Changing a minibinder against a DUF1905 domain-containing protein

The target is a DUF1905 domain-containing protein from Actinomycetota, possibly just one domain of it.

Target sequence: MRFRATVRLDGKTATGINVPAEVMEALGGGKRPPVKVTIKGHTYSSTVGTMRGVAKIPLSAENREAAGVNAGDEVDVDVEPDDSPREVAVPDDLAKALHGDAEAERCFEGLSPSRKKAYVTWIEQAKKAETRERRVAQAVTELSEGKPKR

Starting binder: SRAEELWERFEEVVERFDRGGPPEEVREELQEIYENAKEARRVEGEREARALLDWIAWALAILEEYEEAERRQ

This is the structural model for those sequences.
Amino acid sequence: MRFRATVRLDGKTATGINVPAEVMEALGGGKRPPVKVTIKGHTYSSTVGTMRGVAKIPLSAENREAAGVNAGDEVDVDVEPDDSPREVAVPDDLAKALHGDAEAERCFEGLSPSRKKAYVTWIEQAKKAETRERRVAQAVTELSEGKPKR
Amino acid sequence: SRAEELWERFEEVVERFDRGGPPEEVREELQEIYENAKEARRVEGEREARALLDWIAWALAILEEYEEAERRQ
């Protein structure tokens, strides 16, 4: 989907792109469609959101600089649905523990991406090292028994 | 997911601000969601969390402008 837009200054420093309603409908991704945005040959990943009834995509300073644009510029914007598959990064301590238990590793590898992410998120949420170590051990135990609880 | 829970919290906070919620409490909650999103980025990958981080930074900048305008009146 391609449209012409002004890089809006939405405060002293915040910039964004307003997404026309017809573009939003054509994206078809529900409330917060994931998108790839291309401006002046620079492509970045984002999500369309709605603020006060207006569909917007933020344009961070990093992406503004990379695209070579400034607030107030009129630009051609290309917005496409981002259908890229999700990958799950496994932290080193969980990876090491799984490698030490073949049954747990096999079970974990067979989980859907969302279930793998649930385990990783739960482990990463621990603020104390002792809690994190317990969660890694619990994950390995559940997975080795073929009874994932996440 | 973690990111979706943070998005819903973000939207609730913005909605509370639109209904007249205290700016200081809104700012504190936005900052908490931002820190949680930075952690989620390390776990769930750059792509999923980056958009939320950009949205929160945008909202914090808008809130700062609102607070400055209130002081000028």
């Amino acid at each position: 989907m391609r449209f012409r837009a002004t890089v809006r200054l939405d405060g002293k420093t915040a910039t964004g792109i307003n997404v026309p309603a017809e573009v939003m409908e054509a994206l078809g991704g529900g409330k917060r469609p994931p998108v790839k945005v291309t401006i002046k040959g620079h492509t970045y990943s984002s999500t369309v959101g709605t603020m006060r009834g207006v569909a917007k995509i933020p344009l961070s300073a990093e992406n503004r600089e990379a695209a070579g644009v400034n607030a107030g510029d009129e630009v051609d914007v290309d917005v496409e649905p981002d259908d890229s598959p999700r990958e799950v990064a496994v932290p080193d301590d969980l990876a090491k523990a799984l490698h030490g238990d073949a049954e747990a590793e096999r079970c974990f590898e067979g989980l859907s991406p969302s279930r793998k992410k649930a385990y990783v998120t739960w482990i990463e949420q621990a603020k104390k090292a002792e809690t994190r170590e317990r969660r890694v051990a619990q994950a390995v135990t559940e997975l080795s028994e073929g009874k994932p609880k996440r | 997911s973690r990111a979706e829970e943070l998005w819903e919290r973000f939207e609730e906070v913005v909605e509370r601000f639109d209904r007249g919620g205290p700016p200081e409490e809104v700012r504190e909650e936005l900052q908490e969601i931002y820190e949680n999103a930075k952690e989620a980025r390390r776990v769930e990958g750059e792509r999923e969390a980056r958009a939320l981080l950009d949205w929160i930074a945008w909202a914090l900048a808008i809130l700062e402008e609102y607070e400055e305008a209130e002081r000028r009146q």

The site is a face of strands and loops, including the target's D10 to A14, S46 to R52, K56 and P58, flanked by its R32 and R86. The three-helix binder meets it mainly with helices 1 and 3.

All structures and binding outcomes here come from prediction, not measurement. Each design is compared with the template, the best design so far, beginning with the starting binder. Residues belong to the binder unless assigned to the target.

1. Should E4G+E65L go into the template, given that E4 makes no lasting contact and E65, in helix 3, rests against target G11? Optional; predicted binding seems unaffected, and the template stays. G4 also sits free, and L65 only grazes target G11, so neither glutamate appears to contribute much.

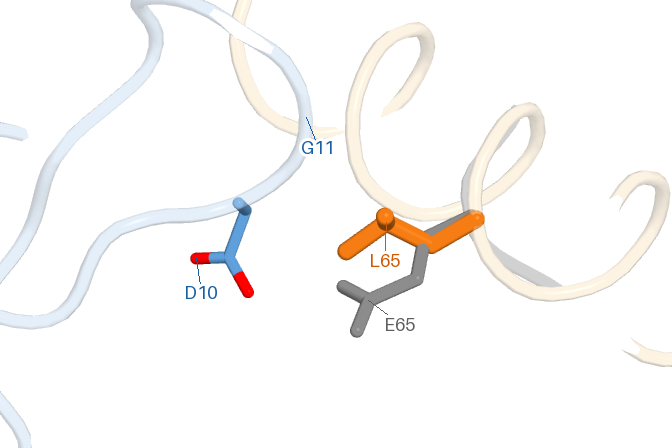
E65L beside target D10 and G11, with the old binder laid onto the new pose, the old side chain gray, the new one orange and target residues blue. Only one of the repeated predictions is pictured each time, with dashes for its possible hydrogen bonds; the text goes by what most predictions agree on, which may be fewer bonds.

2. E8, in helix 1, has no stable partner, while E48, in helix 3, forms a salt bridge with target R86. What happens to binding with E8M+E48F? Predicted binding stays put, as does the template. M8 finds no partner and F48 merely brushes target R86, suggesting that this bridge is dispensable.

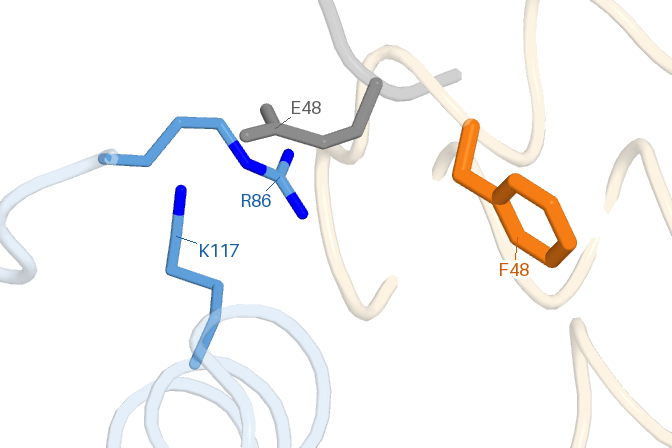
E48F with target R86 and K117.

3. Loop residue E44 leans on target K117, and A61, in helix 3, on target A14. Briefly: E44N+A61G and binding? The pair is predicted to improve it and enters the template. N44 skims target E87, while G61 makes a backbone-to-backbone hydrogen bond with target G11. Removing the methyl group may let the helix approach that loop, though either change could be responsible.

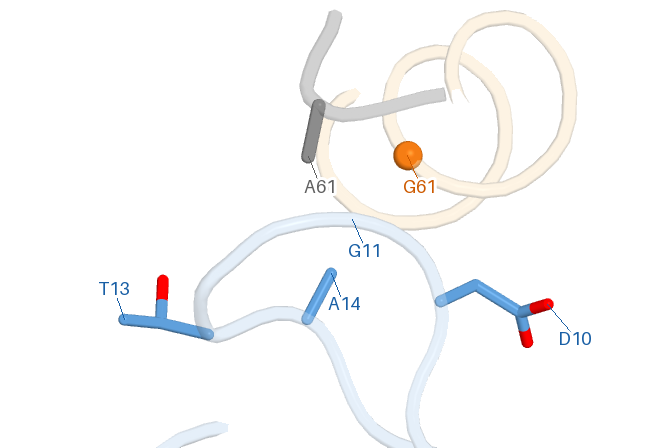
A61G with target D10, G11, T13 and A14.

4. E4 grazes target R32, and E46 starts helix 3 near the like-charged target E87. Further along, W58 hydrogen-bonds to target D10 and covers the target's A14 to I17 and K56 to P58. With E4D+E46P+W58L, would the complex be more or less stable? More stable, by prediction, and all three are kept. D4 forms a salt bridge with target R86, P46 removes a likely repulsion, and L58 lies against target D10, K56 and P58. The credit cannot be divided, but tryptophan's broad footprint seems unnecessary.

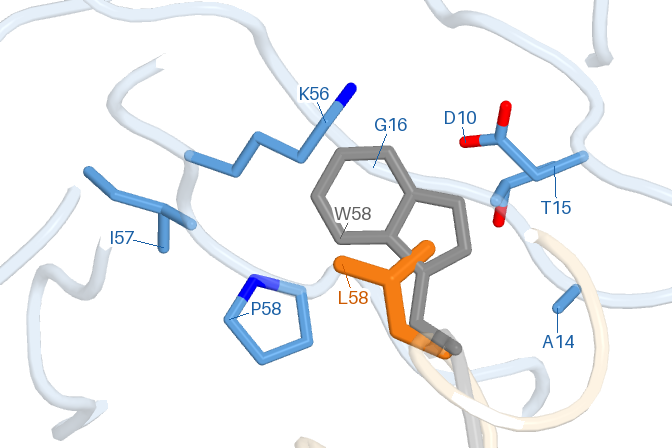
W58L with target D10, A14 to G16 and K56 to P58.

5. Should F17Y+L58E be adopted, when F17, in helix 1, lies against target M51 and R52, and L58 against target D10, K56 and P58? No; the pair seems to undermine predicted binding. Y17 keeps the same partners. E58 forms a salt bridge with target K56 but also sits near the acidic target D10. Repulsion and the cost of burying a charge may outweigh the bridge.

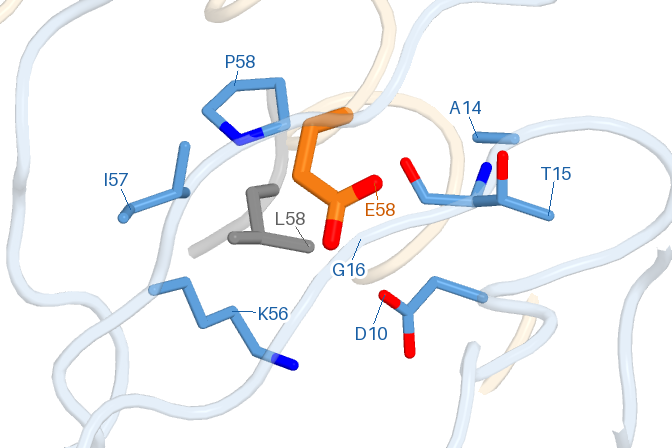
L58E with target D10, A14 to G16 and K56 to P58.

6. In helix 1, W7 rests on target R32 and T47, and F17 on target M51 and R52. What does W7E+F17V do to binding? Predicted binding decreases, so neither is kept. E7 makes no lasting contact, despite the nearby arginine. V17 retains its partners, but D18 stops leaning on target R52 and the bridge from D4 to target R86 disappears. The aromatic rings probably supply surface that smaller side chains cannot.

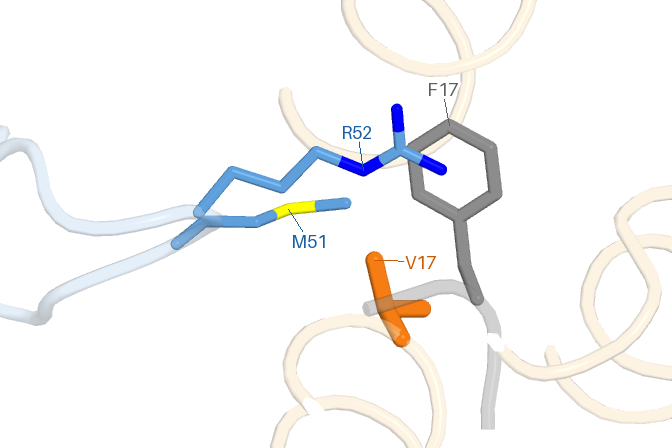
F17V with target M51 and R52.

7. E39, in helix 2, has no regular contact, and A59, in helix 3, touches target M51. How about E39L+A59V? It is predicted to impair binding and is dropped. L39 reaches target H99 and V59 still touches target M51, so the contacts do not explain the loss. Branched valine may suit this helical position less well than alanine.

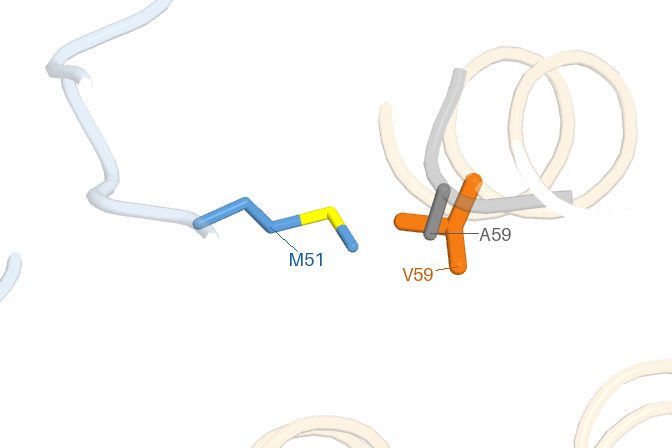
A59V with target M51.

8. Along helix 3, R47 hydrogen-bonds with target P85 and E87, W55 bonds to the backbone of target T47 while covering target G49, K56 and P58, and I62 meets target D10, M51 and K56. Would R47I+W55A+I62Y make the complex more or less stable? Far less stable in the model, and the template stands. The binder shifts: I47 loses contact, A55 scarcely reaches target P58, and Y62 trades target D10 for R52. Losing the tryptophan's ring and hydrogen bond is a plausible cause, though not an isolated one.

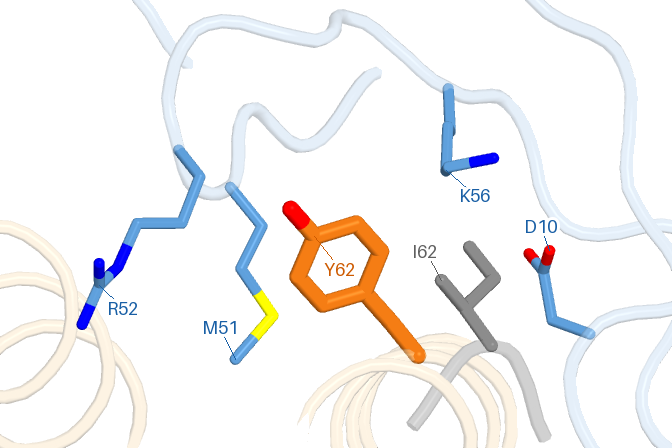
I62Y with target D10, M51, R52 and K56.

9. Should R50I+A59S go in, given that R50, in helix 3, forms a salt bridge with target E62 and A59 touches target M51? No; predicted binding suffers. I50 has no partner, while S59 stays against target M51. The missing bridge could be the cost, or position 59 may accept little besides alanine.

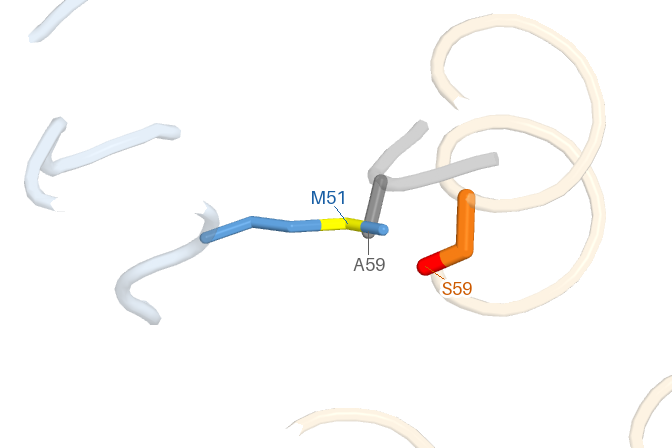
A59S with target M51.

10. In helix 3, A57 brushes target A14, while L58 and I62 together cover target D10, M51, K56 and P58. What follows from A57G+L58A+I62H? Predicted binding decreases sharply, and the changes are discarded. No reliable bound arrangement emerges, so new contacts cannot be read. Plausibly the interface loses much of its nonpolar center while glycine loosens the helix.

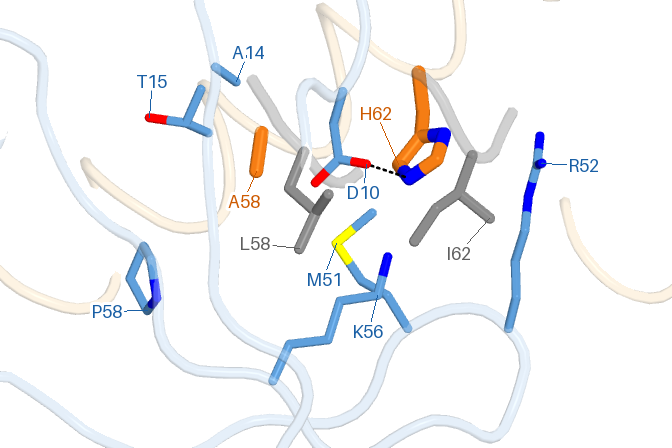
I62H and L58A with target D10, A14, T15, M51, R52, K56 and P58.

11. V43, in helix 2, touches target A95, and E65 now lies near the like-charged target D10. Briefly: V43T+E65T and binding? The prediction improves, and both join the template. T43 keeps its partner, while T65 hydrogen-bonds to target D10 and the backbone of target G11. Leucine removed the same charge in design 1 without a gain, so the hydroxyl may be what helps, although the template and accompanying change differ.

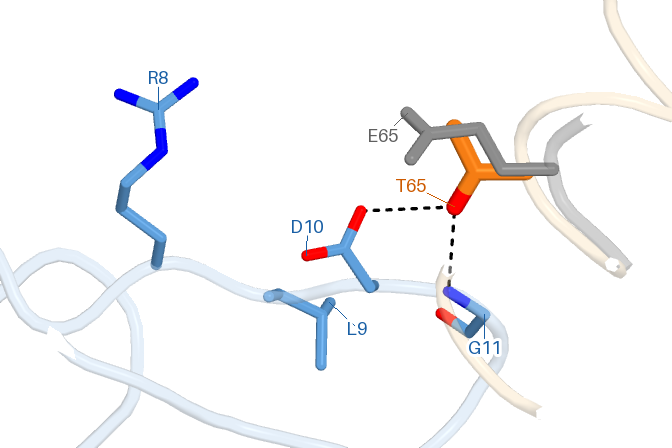
E65T with target R8 to G11.

12. L58 now contacts target G16, K56 and P58, and I62 target D10, M51 and K56. Is the complex more or less stable with L58K+I62V? Less stable, as modelled, so the template holds. K58 gains a salt bridge with target D10 and a hydrogen bond to the backbone of target A14, but neither new residue rests on target K56. As in design 5, a salt bridge seems a poor trade for nonpolar packing.

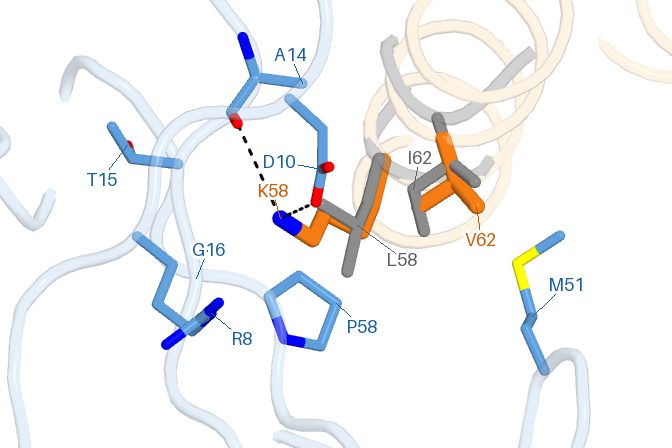
L58K and I62V with target R8, D10, A14 to G16, M51 and P58.

13. Should D18G+E64Y be taken up, when D18, in helix 1, hydrogen-bonds to the backbone of target R52 and E64, in helix 3, touches target G11? No; it seems to weaken predicted binding. Y64 adds contact with target K12, but G18 hardly reaches target R52, and T65 loses its bond to target D10. The lost hydrogen bonds may matter more than the added surface.

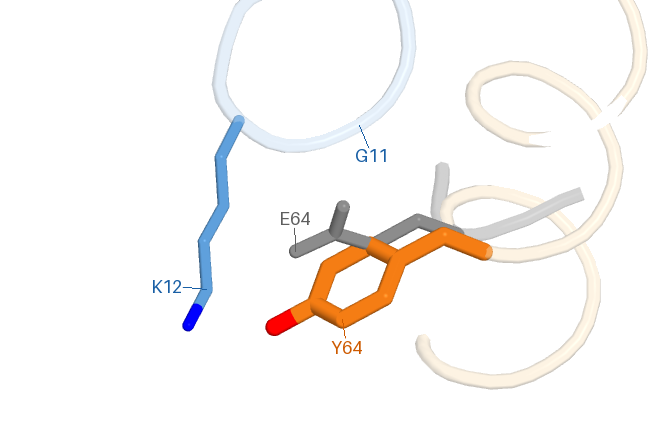
E64Y with target G11 and K12.

14. D18 holds target R52, A59 touches target M51, and I62 spans target D10, M51 and K56. What happens with D18I+A59Y+I62S? Predicted binding falls steeply, and none is retained. I18 loses contact. Y59 and S62 touch target M51, and S62 hydrogen-bonds to target R52, but V14 and F17 come away from that patch. The bulky tyrosine may be displacing helix 1.

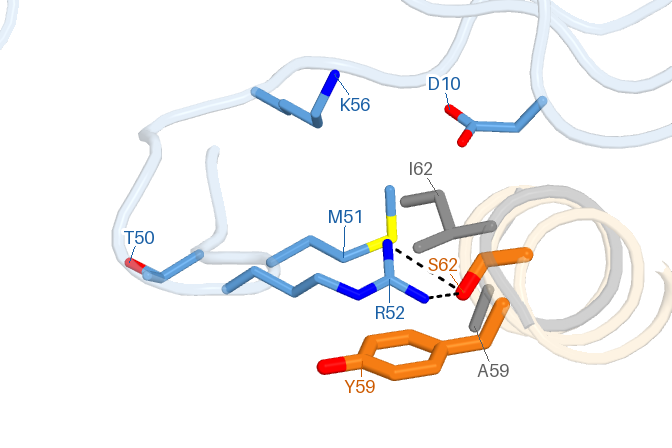
I62S and A59Y with target D10, T50 to R52 and K56.

15. R47 now forms salt bridges with target D82 and E87, touches target S45 and bonds to the backbone of target P85; D54, also in helix 3, rests on target P58. How does R47H+D54E affect binding? There is no appreciable predicted effect, and the template is unchanged. H47 keeps none of those contacts, while E54 touches target P58 and S60. The arginine's network seems expendable, unless E54 compensates.

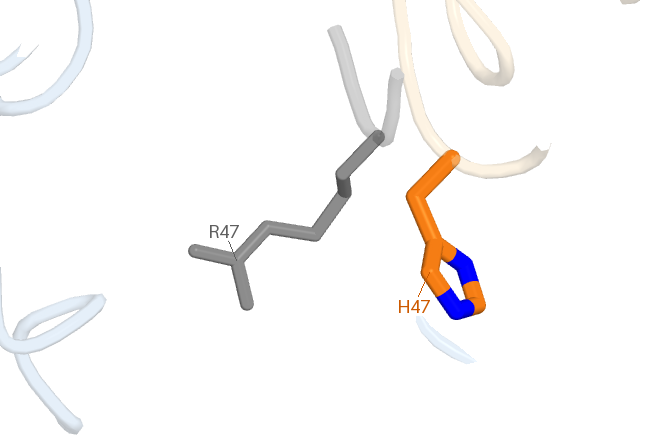
R47H, with the old binder laid onto the new pose and no target residue near enough to draw.

16. With R47 engaging target D82 and E87, and I62 on target D10, M51 and K56, would R47Y+I62T leave the complex more or less stable? Less stable, by computation, so it is set aside. Y47 only grazes target E87. T62 hydrogen-bonds to target D10 and keeps target M51 but leaves target K56. Since design 15 tolerates losing R47, the smaller, polar residue at 62 is the likelier cause.

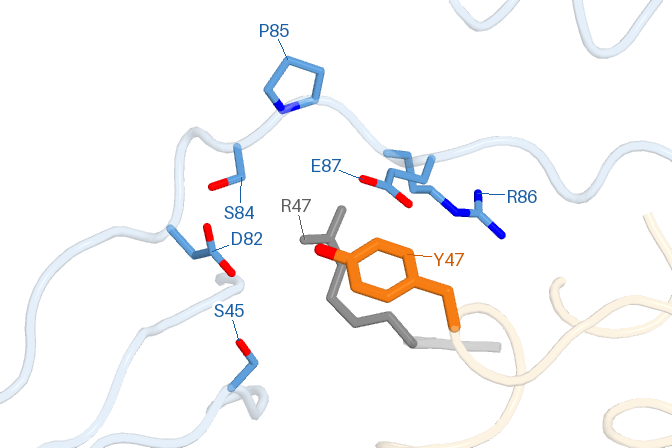
R47Y with target S45, D82 and S84 to E87.

17. Should T43Y+G45E+A69E go into the template, given that T43 touches target A95, loop residue G45 brushes target E87, and A69, in helix 3, has no partner? Optional; predicted binding is about the same, and the template stays. Y43 spreads over target A95, K96 and H99, E45 meets target A89, and E69 remains free. Extra contact at this edge seems to add little.

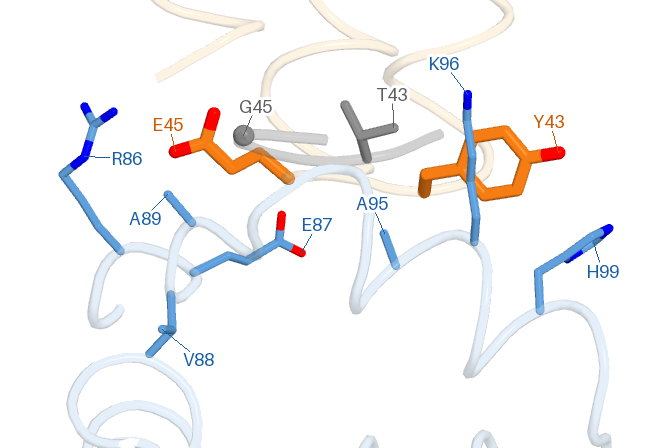
T43Y and G45E with target R86 to A89, A95, K96 and H99.

18. N44 hydrogen-bonds to the backbone of target V90, and W55 to that of target T47 while covering target G49, K56 and P58. What does N44L+W55D do? Predicted binding drops greatly, and the pair is left out. L44 loses contact. D55 forms a salt bridge with target R32, bonds to target T47 and touches target P58, but uncovers target G49 and K56. Together with design 8, this suggests that the large ring is hard to replace.

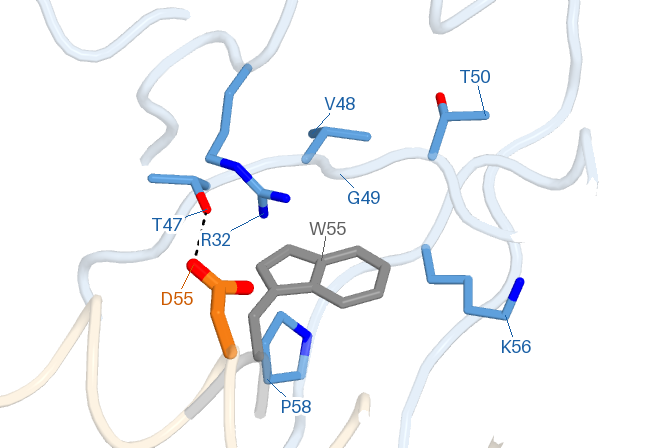
W55D with target R32, T47 to T50, K56 and P58.

The best overall is design 11, carrying E4D+V43T+E44N+E46P+W58L+A61G+E65T. It is predicted to bind far better than the starting binder, with a confidently modelled interface.

Final binder: SRADELWERFEEVVERFDRGGPPEEVREELQEIYENAKEARRTNGPREARALLDWIALALGILETYEEAERRQ

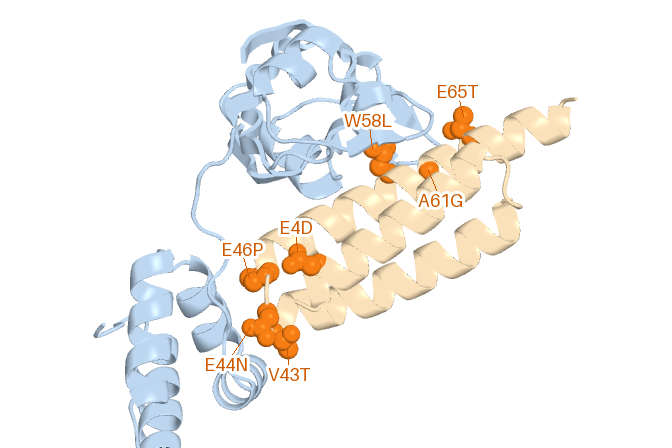
The final complex, with the target pale blue, the binder pale orange and side chains that differ from the start as orange spheres.

What does this target want? Every design combines changes, so preferences at single positions are inferences. The predictions favor a nonpolar center on helix 3: tryptophan at 55 over target G49, K56 and P58, leucine at 58, small alanine at 59, and isoleucine at 62 across target D10, M51 and K56. Beside the target's D10 and G11, they favor glycine at 61 and a small hydrogen-bonding threonine at 65. On helix 1, they favor keeping W7 against target R32, and F17 and D18 at target M51 and R52.

Toward the edges, D4, N44, P46 and R50 are worth retaining, while 43, 47 and 48 look more forgiving. The predictions argue against charge at 55 or 58, even when it makes a salt bridge, against enlarging 59, and against smaller, polar or aromatic replacements at 62.